# Design review: a nanobody against HypA

The target was hydrogenase maturation factor HypA from an Archaeoglobi archaeon.

Target sequence: MHEYSVAYQIYETLKNVISEREDVKRVRKVSLEIGELTMINPEQLEFCFRAIISDDELMSSAELEIEMKKAEVECGRCGRIDEPIMGIFICPKCGGTLKISGGRDLIIKSVDLEVES

Starting nanobody, numbered sequentially along the chain: QVQLQESGGGLVQAGGSLRLSCAASGRTDSLYAMGWFRQAPGKEREFVATITLSFNIRYYTDSVKGRFTISRDNAKNTVYLQMNSLKPDDTAVYYCAAAVGSNLYPYNPDDYDYWGQGTQVTVSS

Computed backbone of the complex, before any changes:
């Protein structure tokens, strides 16, 4: 159900974004960038989003493109950590605290519209 | 009931970077979204970026995509605008704004309920 609530807020944001144009025929594609630390399952998100948009005349045929982004992980003693560390934020080399940057964002990167000529 | 305070503006050469901050105080638990607008001399205030506070959903105006990043620190009630690859056309007073209502058209200033005083960003060529 987390993905449903997120998908619904994406839908609300898109409706708000496109409503300032009066010439939109349909939405062709929505491109999202989703950080791994959001804990959003992209397949579940797409499923929920498609259910939400199915009754919307402008969005019902839109393609959804999702790019997942990794977080950058650094230990103050050991430097950059390239290994996955799902759910554990302790350095595997020294047991110290990890500094984590990025990977927390959900971005509507673009909304590709078909407009009236 | 909500106070917004911008900081981080200044003078920078084209191609440079600045990071703006907006600290929110007061009854911030009711806010739906925060965002950034800018106003160049002789022009209308225009939308730059917005972020929703439930799920941090971000949206950007076309001219700043790939160059500007909006983010927030939940612990500090602070929203940031990281501005990279700055151009002279980015010169403006930048305003932080906050909205209570979820029926928010991000680029419409009238849908935002609270505003900061603005911070000047000047990009020299």
């Amino acid at each position: 159900m987390h993905e449903y609530s997120v998908a619904y807020q994406i839908y609300e944001t898109l409706k708000n974004v496109i409503s300032e144009r009066e010439d939109v025929k349909r939405v062709r594609k929505v491109s999202l960038e989703i950080g791994e630390l959001t804990m959003i399952n992209p397949e579940q998100l797409e499923f929920c989003f498609r259910a939400i948009i199915s009754d919307d005349e402008l969005m019902s045929s839109a393609e959804l493109e999702i790019e997942m982004k990794k977080a950058e992980v650094e230990c103050g003693r050991c430097g950059r950590i390239d290994e996955p560390i799902m759910g554990i934020f302790i350095c595997p080399k020294c047991g110290g605290t990890l500094k984590i940057s990025g990977g927390r964002d959900l971005i509507i990167k673009s909304v590709d519209l078909e407009v009236e000529s | 009931q909500v106070q917004l305070q911008e900081s981080g503006g200044g003078l920078v050469q084209a191609g440079g970077s600045l990071r703006l901050s907006c600290a929110a105080s007061g009854r911030t638990d009711s806010l739906y979204a925060m965002g950034w607008f800018r106003q160049a001399p002789g022009k209308e205030r225009e939308f730059v970026a917005t972020i929703t506070l439930s799920f941090n959903i971000r949206y950007y105006t076309d001219s700043v995509k790939g160059r500007f990043t909006i983010s927030r620190d939940n612990a500090k009630n602070t929203v940031y605008l990281q501005m990279n690859s700055l151009k002279p056309d980015d010169t403006a007073v930048y305003y932080c704004a906050a909205a209570v209502g979820s029926n928010l058209y991000p680029y419409n200033p009238d849908d935002y309920d609270y505003w900061g005083q603005g911070t000047q960003v000047t990009v020299s060529s």

All structures and outcomes here were predicted rather than measured, and real binding may differ.

## Trial 1: F55I

The substitution F55I, in the binder's CDR2, ranked lower than the starting design, which remained the baseline. F55 had rested against target H2, S5, V6 and Q9 and made a backbone hydrogen bond to Q9. The variant could not be placed reliably, but a shorter, branched side chain probably covered this stretch of helix less well.

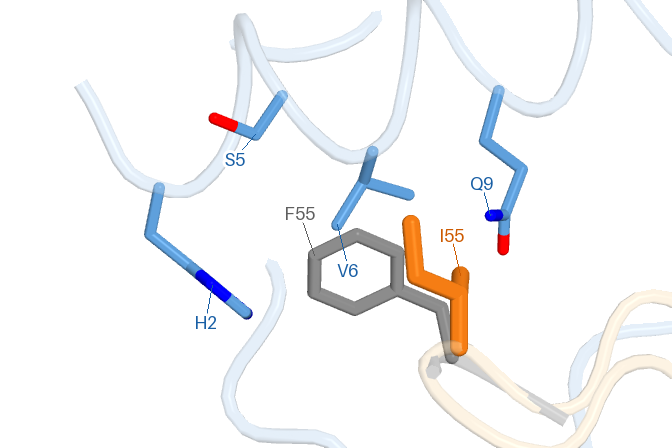
F55I laid onto the baseline pose near target H2, S5, V6 and Q9, with the old side chain gray, the new one orange and target residues blue. Only one of the repeated predictions is pictured each time, with dashes for its possible hydrogen bonds; the text goes by what most predictions agree on, which may be fewer bonds.

## Trial 2: F55S

F55S also scored below the baseline and was dropped. Serine offered a small hydroxyl in place of the ring that had reached from target H2 to Q9. With no dependable pose, nothing showed that it made up for that surface.

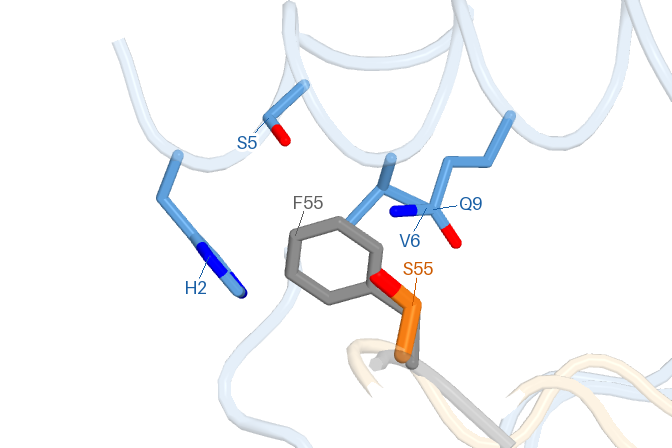
F55S beside target H2, S5, V6 and Q9.

## Trial 3: Y105L

In CDR3, Y105L ranked lower and was not kept. The tyrosine had lain against target N16, S19 and E20, a polar patch farther along the helix. Leucine's placement was uncertain, so the contacts did not explain the drop.

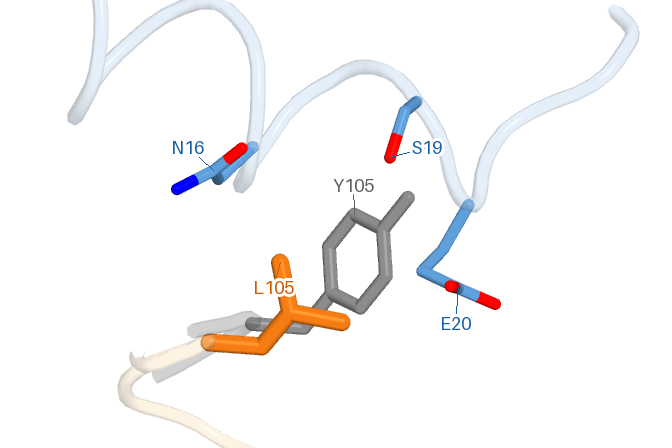
Y105L beside target N16, S19 and E20.

## Trial 4: Y32L and F55L

Pairing Y32L in CDR1 with F55L gave a design that scored below the baseline. Binder Y32 had only grazed target Q9 and E12, whereas F55 had sat firmly against the helix. No reliable pose emerged with both rings gone, and neither substitution could be blamed alone. Both were discarded.

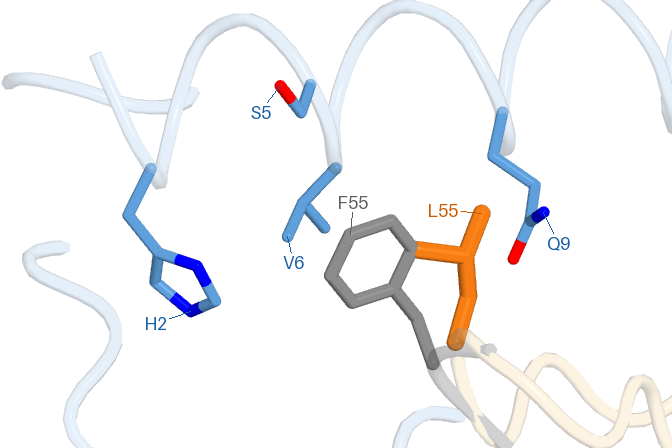
F55L laid onto the baseline pose, with target H2, S5, V6 and Q9.

## Trial 5: R58F and Y107M

R58F in CDR2 and Y107M in CDR3 together ranked lower, leaving the baseline unchanged. Binder R58 had formed a salt bridge with target D105, touched I107 and paired its backbone with L106 and I108. Binder Y107 had contacted target E20. Losing the positive charge was a plausible cost, but the double change and an uncertain pose left the cause open.

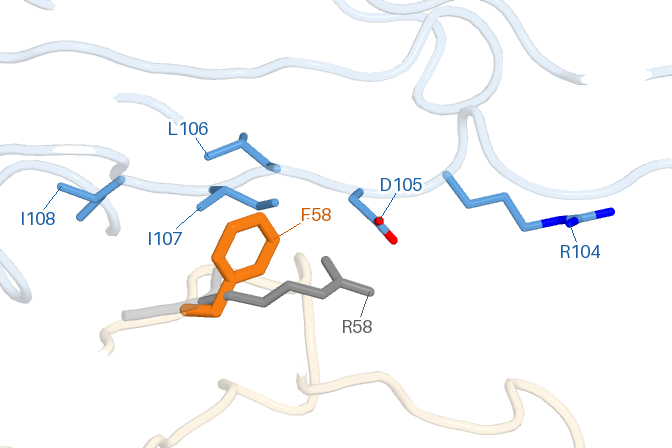
R58F laid onto the baseline pose, with target R104, D105, L106, I107 and I108.

## Trial 6: L104I

L104I in CDR3 ranked higher and became the baseline. Both residues made a backbone hydrogen bond to target N16. The difference appeared next door, where binder Y105 left target N16 and S19 and gained V17. Isoleucine branches close to the backbone, so it may have helped by adjusting the loop's shape.

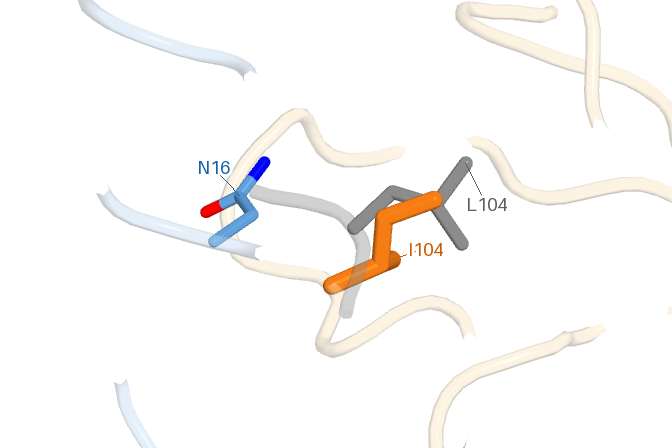
L104I beside target N16.

## Trial 7: R58E

R58E scored far below the new baseline and was rejected. It put a negative charge where arginine had formed a salt bridge with target D105. Repulsion between the two acids was a likely cause, although the variant gave no trustworthy pose to confirm it.

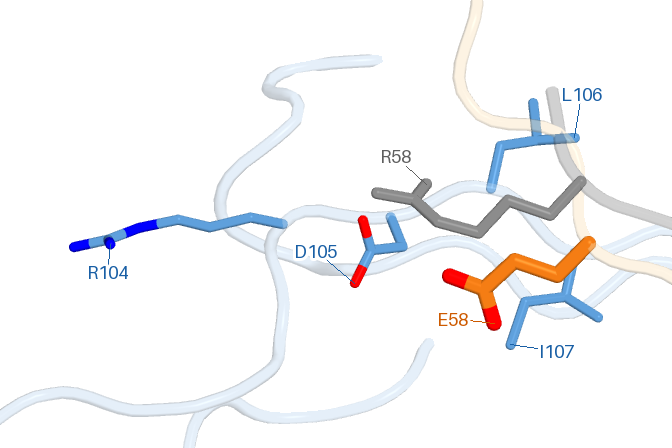
R58E beside target R104, D105, L106 and I107.

## Trial 8: F55L and N56V

With F55L and N56V in CDR2, the design ranked far lower, and neither was kept. Binder N56 had only brushed target L106, while F55 had covered target H2, S5, V6 and Q9. The complex was not predicted reliably. Leucine may have fitted the helix poorly, or valine may have strained the loop, but the trial could not separate these effects.

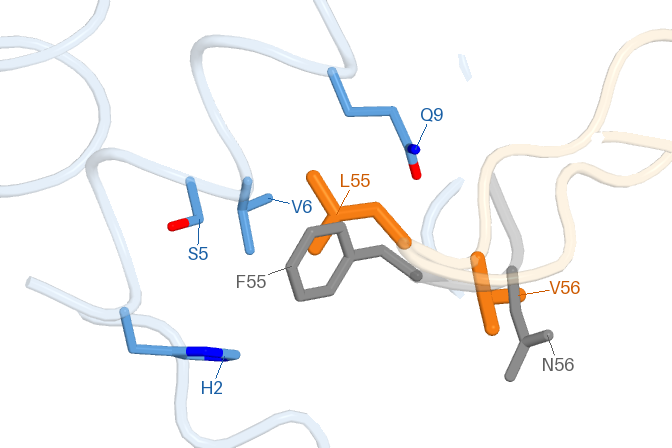
F55L and N56V laid onto the baseline pose, with target H2, S5, V6 and Q9.

## Trial 9: R58K and Y105G

The combination of R58K and Y105G scored above the baseline, and both were carried forward. Lysine preserved the salt bridge to target D105, the contact with I107 and the backbone pairing with L106 and I108. Binder Y105 had leaned on target V17 and E20, whereas glycine only skimmed N16 and E20. The ring was thus dispensable in this setting, though the contacts did not reveal which substitution brought the gain.

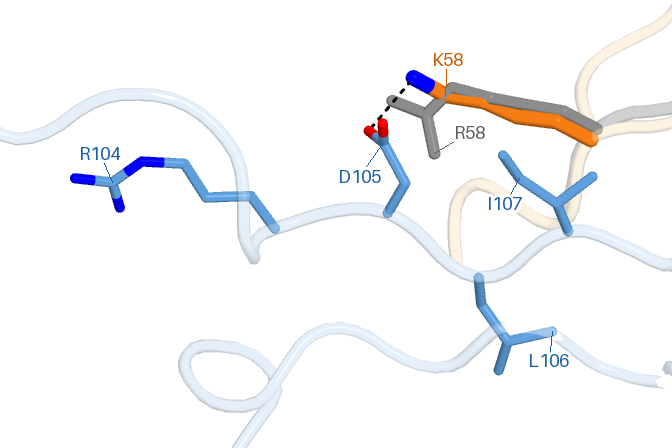
R58K beside target R104, D105, L106 and I107.

## Trial 10: Y59R

Y59R in CDR2 ranked lower, so tyrosine stayed. Y59 had spanned target V17 on the helix and I108 on the strand, and arginine kept only V17. Binder Y107 gained a backbone hydrogen bond to target E20. A flexible, charged side chain seemed less suited than a ring to bridging these hydrophobic residues.

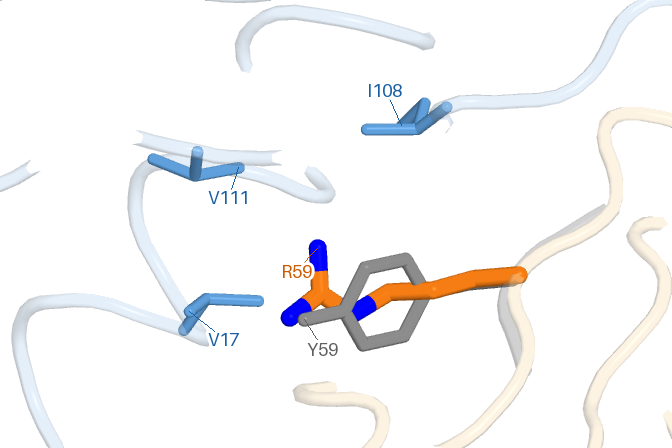
Y59R beside target V17, I108 and V111.

## Trial 11: F55N and G105R

F55N with G105R ranked about level with the baseline and was not adopted. Asparagine lost target H2 but hydrogen-bonded to S5 and Q9, while keeping the V6 contact and the backbone bond to Q9. Binder R105 reached target E20. New hydrogen bonds also joined binder S54 to target Q9 and binder Y107 to target E20. Polar contacts may have compensated for the missing ring, although R105 could have contributed too.

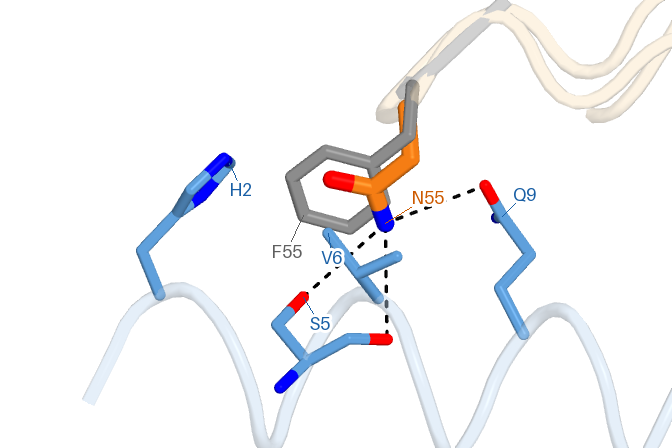
F55N beside target H2, S5, V6 and Q9.

## Trial 12: F55P and G101S

F55P and the CDR3 substitution G101S scored below the baseline and were set aside. Proline touched only target Q9 and lacked the earlier backbone bond to it. Binder S54 gained a backbone bond to that glutamine, but binder T52 no longer nestled against it, and binder Y32 lost a hydrogen bond to target E12. Position 101 made no lasting target contact in either form, which suggested proline as the likelier cause without isolating it.

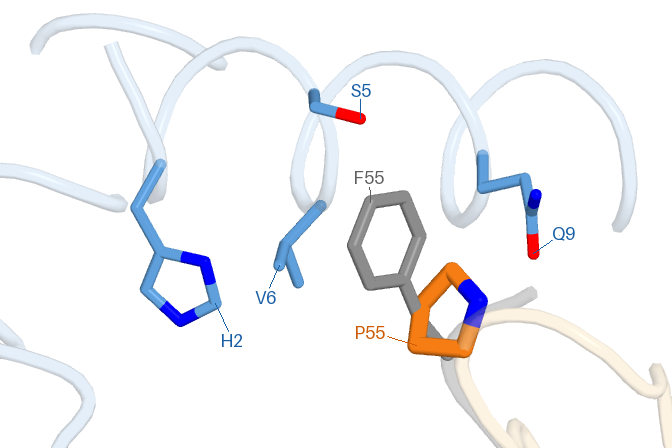
F55P beside target H2, S5, V6 and Q9.

## Trial 13: P106Y

P106Y in CDR3 ranked far higher and became the baseline. Tyrosine kept proline's contacts with target N16 and V17, extended to T13 and formed a hydrogen bond between its own backbone and that of N16. Binder Y32 also settled against target E12, and binder N108 against target E20. The gain plausibly came from a larger ring covering more of the helix and from a backbone freed of proline's constraints.

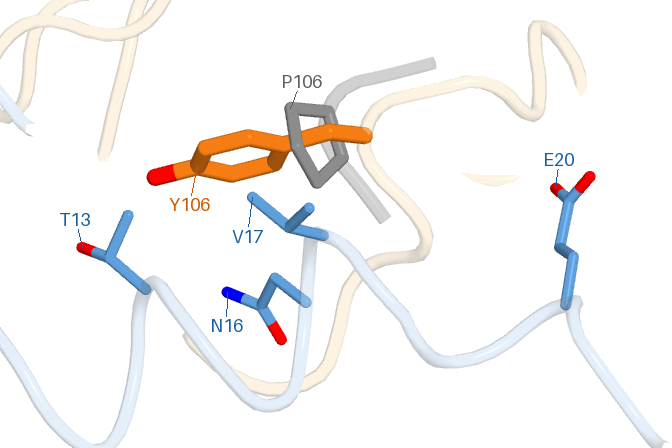
P106Y beside target T13, N16, V17 and E20.

## Trial 14: Y107V

Y107V scored far below the baseline and was dropped. Valine sat against target V17 and E20, which the tyrosine had hardly reached. However, binder Y106 lost its backbone bond to target N16, and binder Y32 lost its close fit with target E12. The closer local contact apparently came at the expense of more useful interactions elsewhere.

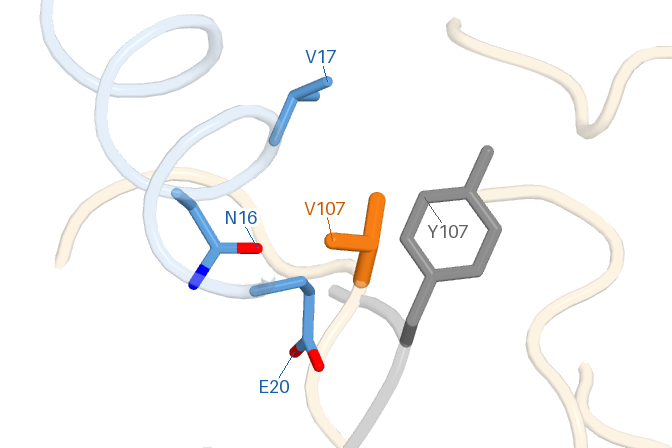
Y107V beside target N16, V17 and E20.

## Trial 15: F55T and N108K

Together, F55T and the CDR3 substitution N108K ranked far lower, and the baseline stood. Threonine touched and hydrogen-bonded to target Q9 but gave up H2, S5 and V6, while binder T52 lost its hold on Q9. Lysine stayed against target E20 without asparagine's hydrogen bonds, and no salt bridge appeared despite the opposite charges. Binder Y107 gained contact with target E20, and binder Y32 loosened from target E12. With losses at both ends of the helix, either substitution could have been responsible.

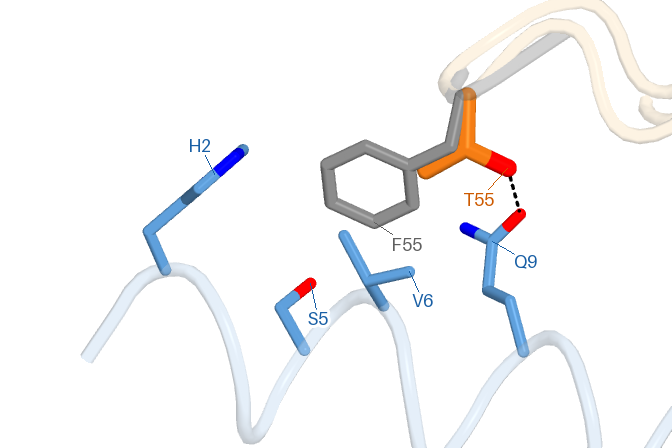
F55T beside target H2, S5, V6 and Q9.

## The best design

The design from trial 13 was the best overall. It carried R58K, L104I, Y105G and P106Y, ranked far higher than the start and had a confidently predicted interface.

Final sequence: QVQLQESGGGLVQAGGSLRLSCAASGRTDSLYAMGWFRQAPGKEREFVATITLSFNIKYYTDSVKGRFTISRDNAKNTVYLQMNSLKPDDTAVYYCAAAVGSNIGYYNPDDYDYWGQGTQVTVSS

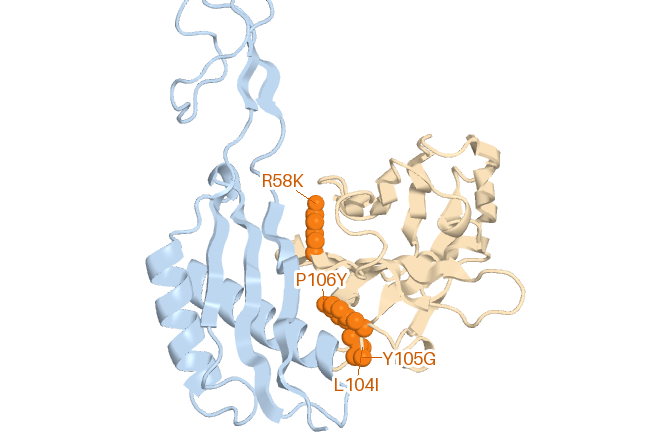
The whole final complex, with the target pale blue, the binder pale orange and side chains that differ from the start as orange spheres.

## What the predictions favored

Along the target strand, the predictions favored a positive side chain at binder position 58, facing target D105, with its backbone paired to L106 and I108. Lysine and arginine both served, whereas glutamate was heavily penalized. Binder I57 and Y59 bridged strand and helix with hydrophobic surface, and arginine at 59 scored below tyrosine. The framework residues Y60 and K65 met target I107 and the K109 backbone, respectively, but were never varied.

Near the start of the target helix, binder T52 and F55 held target Q9. Phenylalanine was the best-supported choice at 55, and only asparagine, tested alongside G105R, drew level. Isoleucine and serine ranked lower alone, as did leucine, proline and threonine in paired substitutions.

Farther along the helix, the predictions most clearly favored tyrosine at binder position 106, over target T13, N16 and V17. Around it, they preferred isoleucine to leucine at 104, accepted glycine at 105 and disfavored valine at 107. Binder Y32 and N108 supplied hydrogen bonds to target E12 and E20, respectively, while binder D111 remained close to E20, a possible repulsion that went untested. Overall, the predictions favored covering more of the helix while preserving its hydrogen bonds to the binder, and avoiding substitutions that traded those bonds for a closer local fit.